# Reshaping a minibinder's interface with MGME1

We begin with an 86-residue minibinder that lays two helices, and the loop between them, against the human mitochondrial nuclease MGME1 (UniProt Q9BQP7). All structures and binding outcomes here come from computation, not experiment.

Target: VPQNWFPIFNPERSDKPNASDPSVPLKIPLQRNVIPSVTRVLQQTMTKQQVFLLERWKQRMILELGEDGFKEYTSNVFLQGKRFHEALESILSPQETLKERDENLLKSGYIESVQHILKDVSGVRALESAVQHETLNYIGLLDCVAEYQGKLCVIDWKTSEKPKPFIQSTFDNPLQVVAYMGAMNHDTNYSFQVQCGLIVVAYKDGSPAHPHFMDAELCSQYWTKWLLRLEEYTEKKKNQ

Starting design: SPLEELLKDIEWLLKIVEWLLKEAEELYKKGDPELALYLARMALDLAEEAARLAEETGNPELIRRAKELIERAKELIEEIERALKK

Predicted complex (target, then binder):
Amino acid sequence: VPQNWFPIFNPERSDKPNASDPSVPLKIPLQRNVIPSVTRVLQQTMTKQQVFLLERWKQRMILELGEDGFKEYTSNVFLQGKRFHEALESILSPQETLKERDENLLKSGYIESVQHILKDVSGVRALESAVQHETLNYIGLLDCVAEYQGKLCVIDWKTSEKPKPFIQSTFDNPLQVVAYMGAMNHDTNYSFQVQCGLIVVAYKDGSPAHPHFMDAELCSQYWTKWLLRLEEYTEKKKNQ
Amino acid sequence: SPLEELLKDIEWLLKIVEWLLKEAEELYKKGDPELALYLARMALDLAEEAARLAEETGNPELIRRAKELIERAKELIEEIERALKK
Repeated sequence: VPQNWFPIFNPERSDKPNASDPSVPLKIPLQRNVIPSVTRVLQQTMTKQQVFLLERWKQRMILELGEDGFKEYTSNVFLQGKRFHEALESILSPQETLKERDENLLKSGYIESVQHILKDVSGVRALESAVQHETLNYIGLLDCVAEYQGKLCVIDWKTSEKPKPFIQSTFDNPLQVVAYMGAMNHDTNYSFQVQCGLIVVAYKDGSPAHPHFMDAELCSQYWTKWLLRLEEYTEKKKNQ
Repeated sequence: SPLEELLKDIEWLLKIVEWLLKEAEELYKKGDPELALYLARMALDLAEEAARLAEETGNPELIRRAKELIERAKELIEEIERALKK
């Protein structure tokens, strides 16, 4: 049980569309500051079991590819993920005109993988937008806020070259989503809240992406786990 | 010694499998059968790897423990899959 409990939802906010909302999705700029990001908190609070699994995977990949091959592989994975997020932001932006870059990005297997999910996405409210929790002192950059099958969600897009991604990326994905959600719901840059989450894992070969929907109750359960990770991070920093 | 290091690696792997199955069971009870299934399947893959390694050592205790975890993982997977079909 966290020592510093704080609610994930804000009862003063509506999750319903507002006719006066802007027609362009919100994109709050990420500002450089000294408070930790969601991803840094999660990275710094991995359990020994998570670290072991990550290192075991790394060793197997190095055995298969060699050290130089593994280094190139990880660089390519990072670049592909970055391009995937850029493509999704372009596709989901109502003001974006077709560009040569957009055409090349649409040839990605990852973009093919998510097409069936994108058909169910509408009402985009935010894209690549900063969130800050001023009380709990953390920041993040959420991928997307939109309706998925009629439910307003914080949507997080993940890439995977294989159907079985790393334990780290899968195990902590729900925590990342709810951390963004809780921050957004209490961030003065936003006038609405979101109570559901969606994690979408896209595959390099274009296979249908796997959606993982989280309703409000499930999000509340993961929020408690996120608060514990944040407390652990804070304690580690006090001892530096 | 190389054999002692292998035995320690197998022991650690079996502990990770137990941890994954415990996490999967908890997630299943808390209403996230999709993530629970993923973790249970990961546990099965690792348990099968541990069994293969244990067979190479000839250590009957490690072999027995690995096989027990394989069966536990399979039973959990089947239970979760039945629930997801509803």

The binder's first helix runs from target Phe52 and Leu53 past Phe171 to Tyr222. In the loop, binder Asp32 hydrogen-bonds to target His212 and Tyr222. The second helix covers the target loop around Pro165, and its Glu49 forms salt bridges with target Arg56 and Arg60. We compare each mutant with the best design so far, the reference.

## Ile16Phe

Ile16Phe is predicted to be severely damaging. The isoleucine nestles among target Gln49, Phe52 and Leu53; with phenylalanine, the binder cannot be placed reliably. The ring may simply be too large, and we keep the starting design.

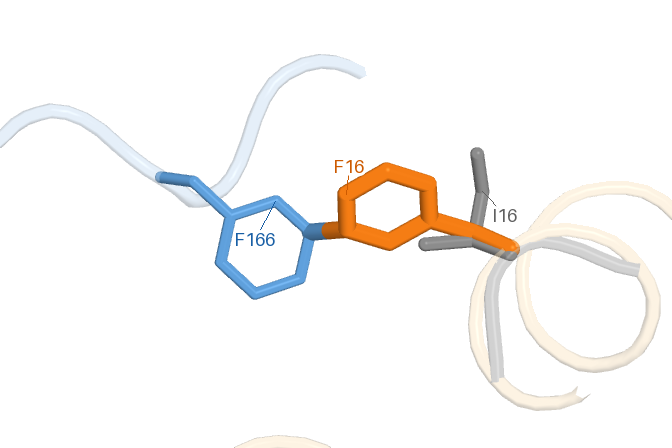
Ile16Phe near target Phe166, with the old binder overlaid on the new pose; old side chains are gray, new ones orange and target residues blue. These views use one predicted model apiece and draw its polar contacts as dashes; the text counts only contacts that most of the models share.

## Leu27Tyr + Leu39Val

Leu27Tyr + Leu39Val is predicted to be neutral, so the reference stands. Tyr27 keeps target Tyr222 and adds Phe171, which the smaller Val39 still reaches. Contacts gained and lost elsewhere may cancel out.

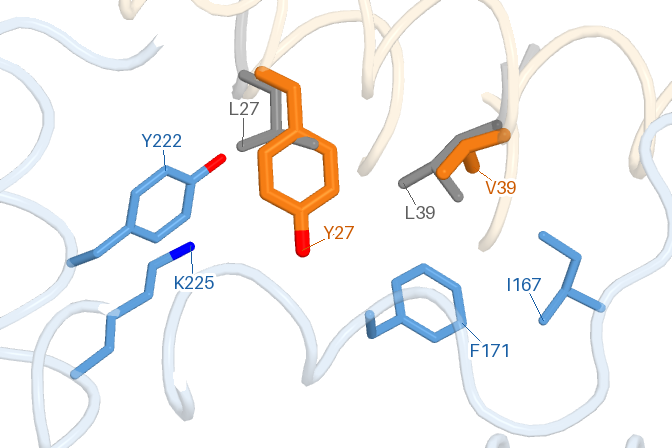
Leu27Tyr + Leu39Val with target Ile167, Phe171, Tyr222 and Lys225.

## Asp9Glu + Trp12Tyr + Tyr38Trp

Asp9Glu + Trp12Tyr + Tyr38Trp ranks higher and becomes the reference. Where Asp9 has no steady partner, the longer Glu9 forms a salt bridge with target Arg56. Tyr12 stays on target Phe52, while Trp38 keeps target Pro165 and Thr170 but loses Lys164. The salt bridge plausibly helps, though we cannot separate the three replacements.

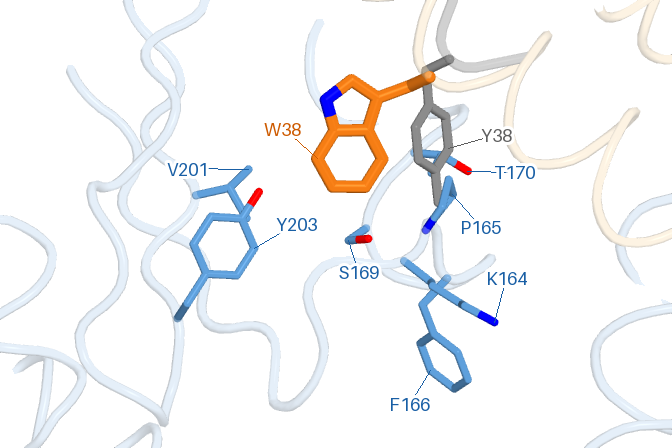
Tyr38Trp beside target Lys164, Pro165 and Thr170.

## Glu34Asp + Leu35Phe + Trp38Tyr

With Glu34Asp + Leu35Phe + Trp38Tyr we get a better predicted binder, and carry it forward. Leu35 touches target Thr170 and Pro174; Phe35 instead sits among Phe171, Pro174 and His212, ring-rich surroundings that should suit an aromatic side chain. Asp34 stays against target His212, and the restored Tyr38 against Pro165. Again, no single replacement can claim the gain.

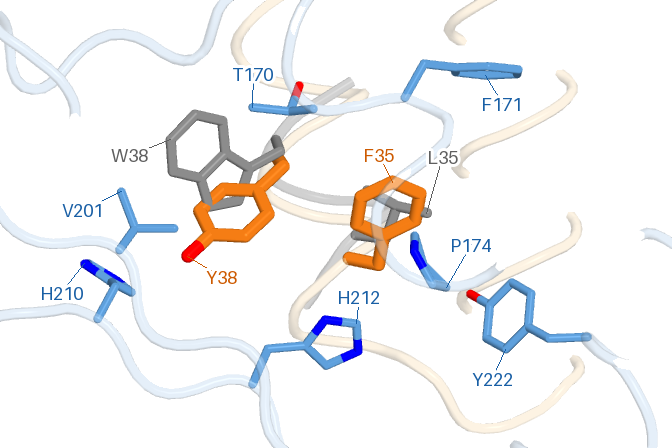
Trp38Tyr and Leu35Phe with target Thr170, Phe171, Pro174 and His212.

## Ile16Ser

Ile16Ser ranks far lower and is dropped. Serine still meets target Gln49 and Leu53 but no longer Phe52. A small polar side chain probably leaves this hydrophobic patch poorly covered.

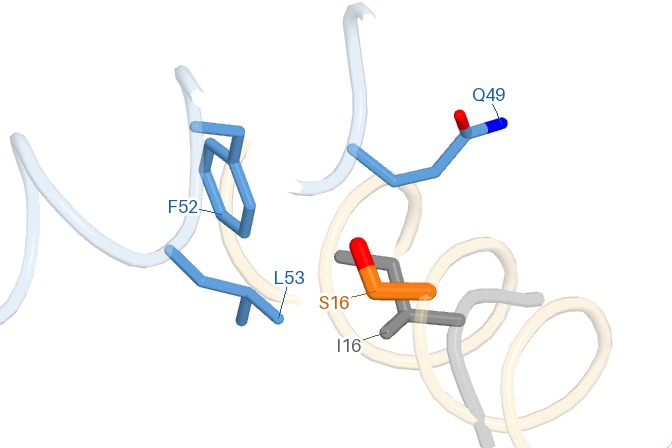
Ile16Ser facing target Gln49, Phe52 and Leu53.

## Asp34Trp + Tyr38Trp + Leu46Phe + Glu49Asp

Asp34Trp + Tyr38Trp + Leu46Phe + Glu49Asp is predicted to be tolerated without benefit, leaving the reference unchanged. Trp34 adds target Val201 and His210, Trp38 hydrogen-bonds to target Thr170, and Phe46 extends from target Leu53 to Arg56 and Ile167. Asp49 preserves the salt bridges. Losses elsewhere, including binder Glu9's salt bridge, may offset the extra packing.

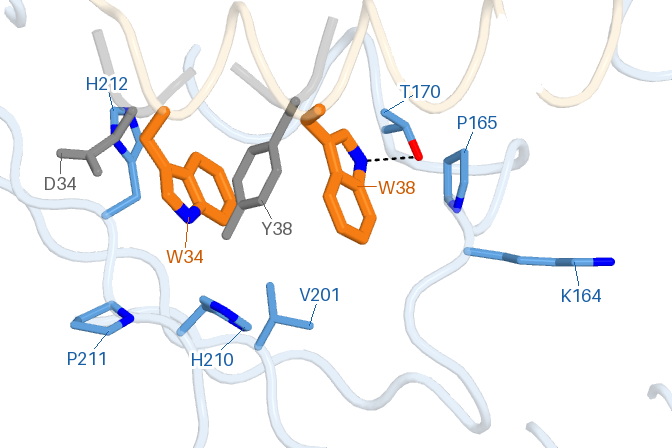
Tyr38Trp and Asp34Trp with target Pro165, Thr170, Val201, His210 and His212.

## Tyr12Thr + Asp34Trp

Tyr12Thr + Asp34Trp ranks slightly higher, and we keep both. Thr12 still touches target Phe52, so that contact needs no ring. Trp34 spans target His210 as well as His212, which may account for the small gain.

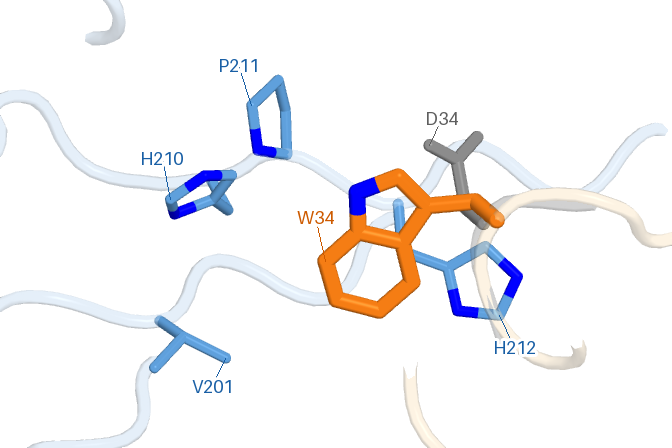
Asp34Trp beside target His210 and His212.

## Thr12Glu + Tyr38Trp

Thr12Glu + Tyr38Trp makes a much poorer predicted binder and is set aside. Glu12 puts a charge against target Phe52. Trp38 adds target Val201 to Pro165 and Thr170, while binder Phe35 loses target His212. Perhaps the bulkier ring disturbs its neighbor on the helix.

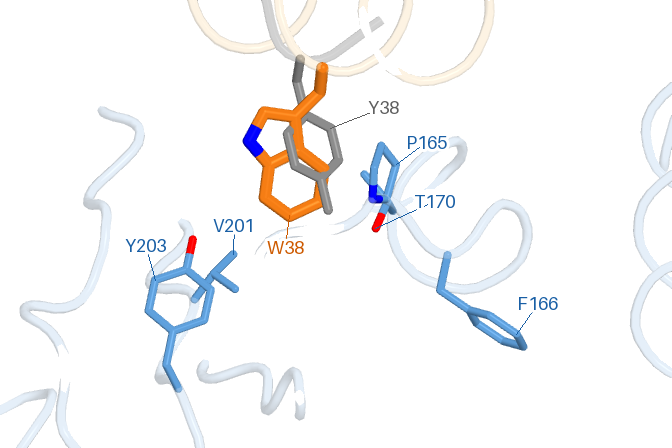
Tyr38Trp with target Pro165, Thr170 and Val201.

## Thr12Glu + Trp34Tyr + Phe35Tyr

Thr12Glu + Trp34Tyr + Phe35Tyr is predicted to be deleterious, so the reference holds. All three positions keep their partners, and Tyr35 even adds hydrogen bonds to the backbone of target Thr170 and Phe171. The contacts alone do not explain the decline.

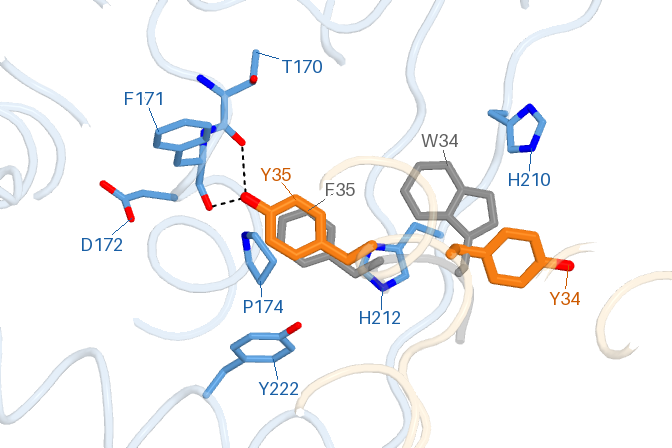
Phe35Tyr and Trp34Tyr with target Thr170, Phe171, His210 and His212.

## Ile16Ser + Trp34Tyr + Leu46Phe

Ile16Ser + Trp34Tyr + Leu46Phe is predicted to be advantageous and gives us a new reference. Ser16 retains only target Leu53, and Tyr34 only target His212. But where Leu46 touches just target Leu53, Phe46 also reaches Arg56, Trp57 and Ile167. Recall that Ile16Ser alone ranks far lower: the broader packing of Phe46 may compensate here.

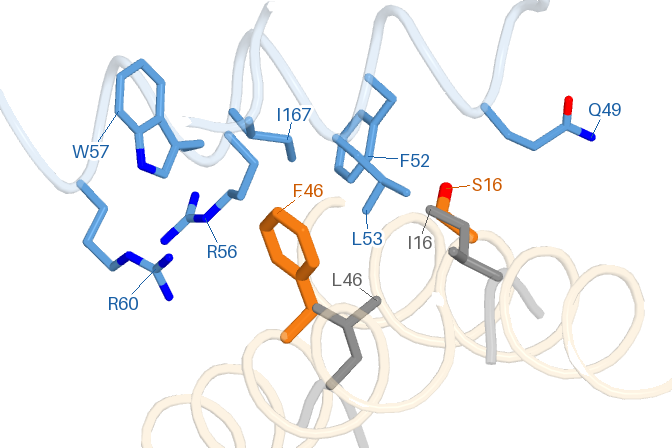
Ile16Ser and Leu46Phe with target Phe52, Leu53, Arg56, Trp57 and Ile167.

## Tyr34Trp

Tyr34Trp ranks about level, and tyrosine stays. Tryptophan reaches beyond target His212 to Val201 and His210, while binder Asp32 loses its packing against His212. Either ring seems to serve.

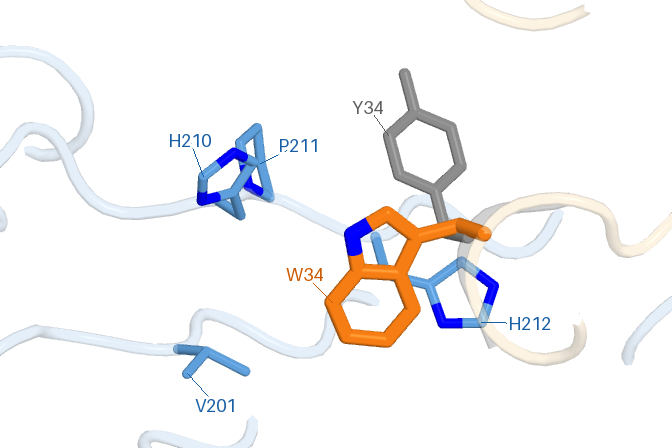
Tyr34Trp near target Val201, His210 and His212.

## Tyr38Trp

On its own, Tyr38Trp is predicted to be strongly deleterious and is not kept. Trp38 again adds target Val201, while binder Phe35 loses target Phe171 and binder Phe46 loses target Arg56. Notice that Trp38 does not touch Val201 in the two mutants where it accompanies a gain or no change. Its cost may therefore depend on how the surrounding residues seat the ring.

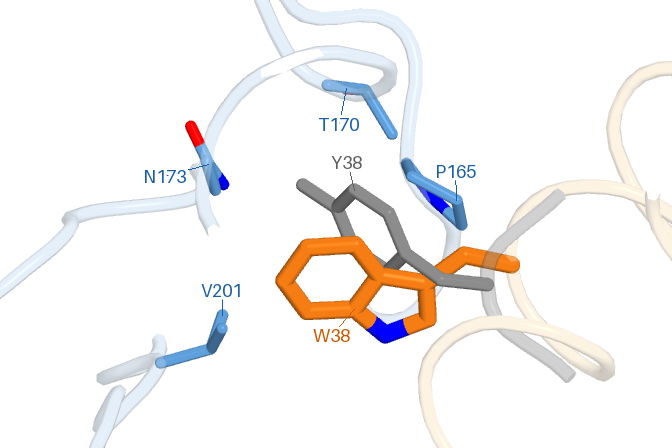
Tyr38Trp with target Pro165, Thr170, Asn173 and Val201.

## Thr12Asp + Tyr34Trp + Phe35Leu

Thr12Asp + Tyr34Trp + Phe35Leu ranks far lower and is discarded. No dependable binding arrangement emerges, so we have no new contacts to read. Since Tyr34Trp alone is neutral, suspicion falls on the charge beside target Phe52, the missing ring against target Phe171, Pro174 and His212, or both.

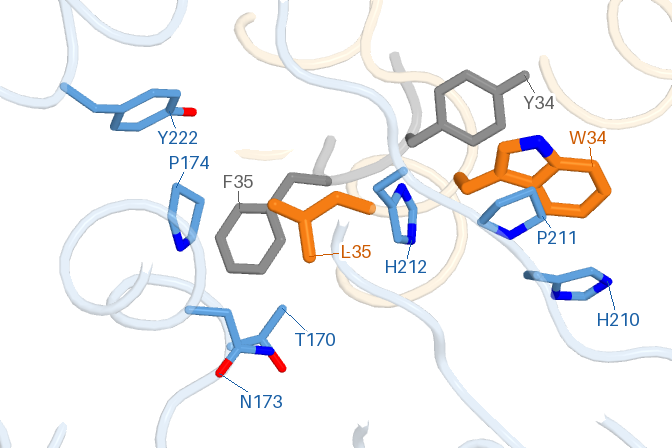
Phe35Leu and Tyr34Trp with target Pro174, His210 and His212.

## Thr12Glu

Thr12Glu alone is a poorer predicted binder, so threonine remains. Glutamate still touches target Phe52, but a carboxylate is probably an unfavorable partner for that nonpolar ring. Farther away, binder Phe46 loses target Ile167.

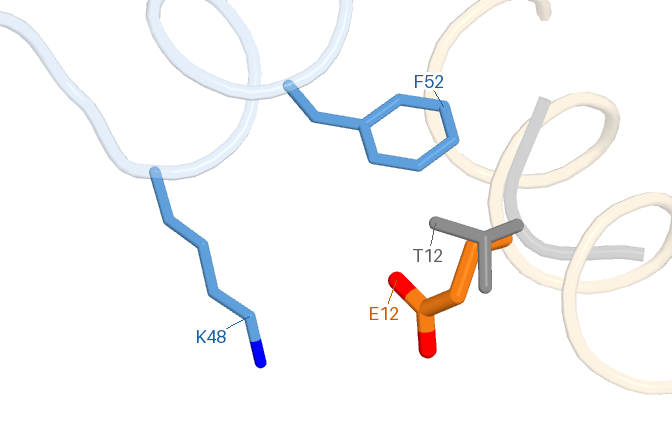
Thr12Glu beside target Lys48 and Phe52.

## Asp9Glu + Trp12Thr + Ile16Ser + Glu34Tyr + Leu35Phe + Leu46Phe

These accumulated replacements define our best design, which ranks far higher than the start and has a confidently predicted interface.

Final design: SPLEELLKEIETLLKSVEWLLKEAEELYKKGDPYFALYLARMALDFAEEAARLAEETGNPELIRRAKELIERAKELIEEIERALKK

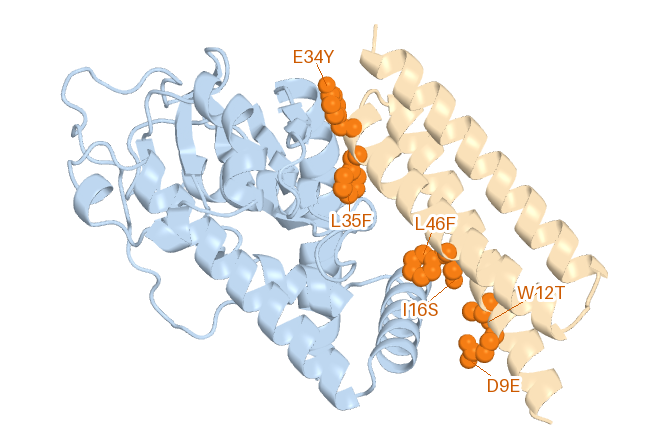
The final complex, with the target pale blue, the binder pale orange and side chains that differ from the start as orange spheres.

So what does this target want? The predictions favor aromatic rings along the binder's second helix: Phe35 against target Phe171, Pro174 and His212; Phe46 between target Leu53, Trp57 and Ile167; tyrosine or tryptophan at 34; and tyrosine at 38. The best design also sets acidic Glu9, Asp45 and Glu49 against the target's basic Arg56, Arg60 and Lys164, and retains the hydrogen bonds of binder Asp32. Every gain comes from combined replacements, so individual credit remains an inference.

At binder position 12, the predictions favor an uncharged residue over an acid. They disfavor phenylalanine at 16, and accept serine there only alongside Tyr34 and Phe46. In the final setting they also disfavor tryptophan at 38: a side chain that touches more of the target does not necessarily make a better predicted binder.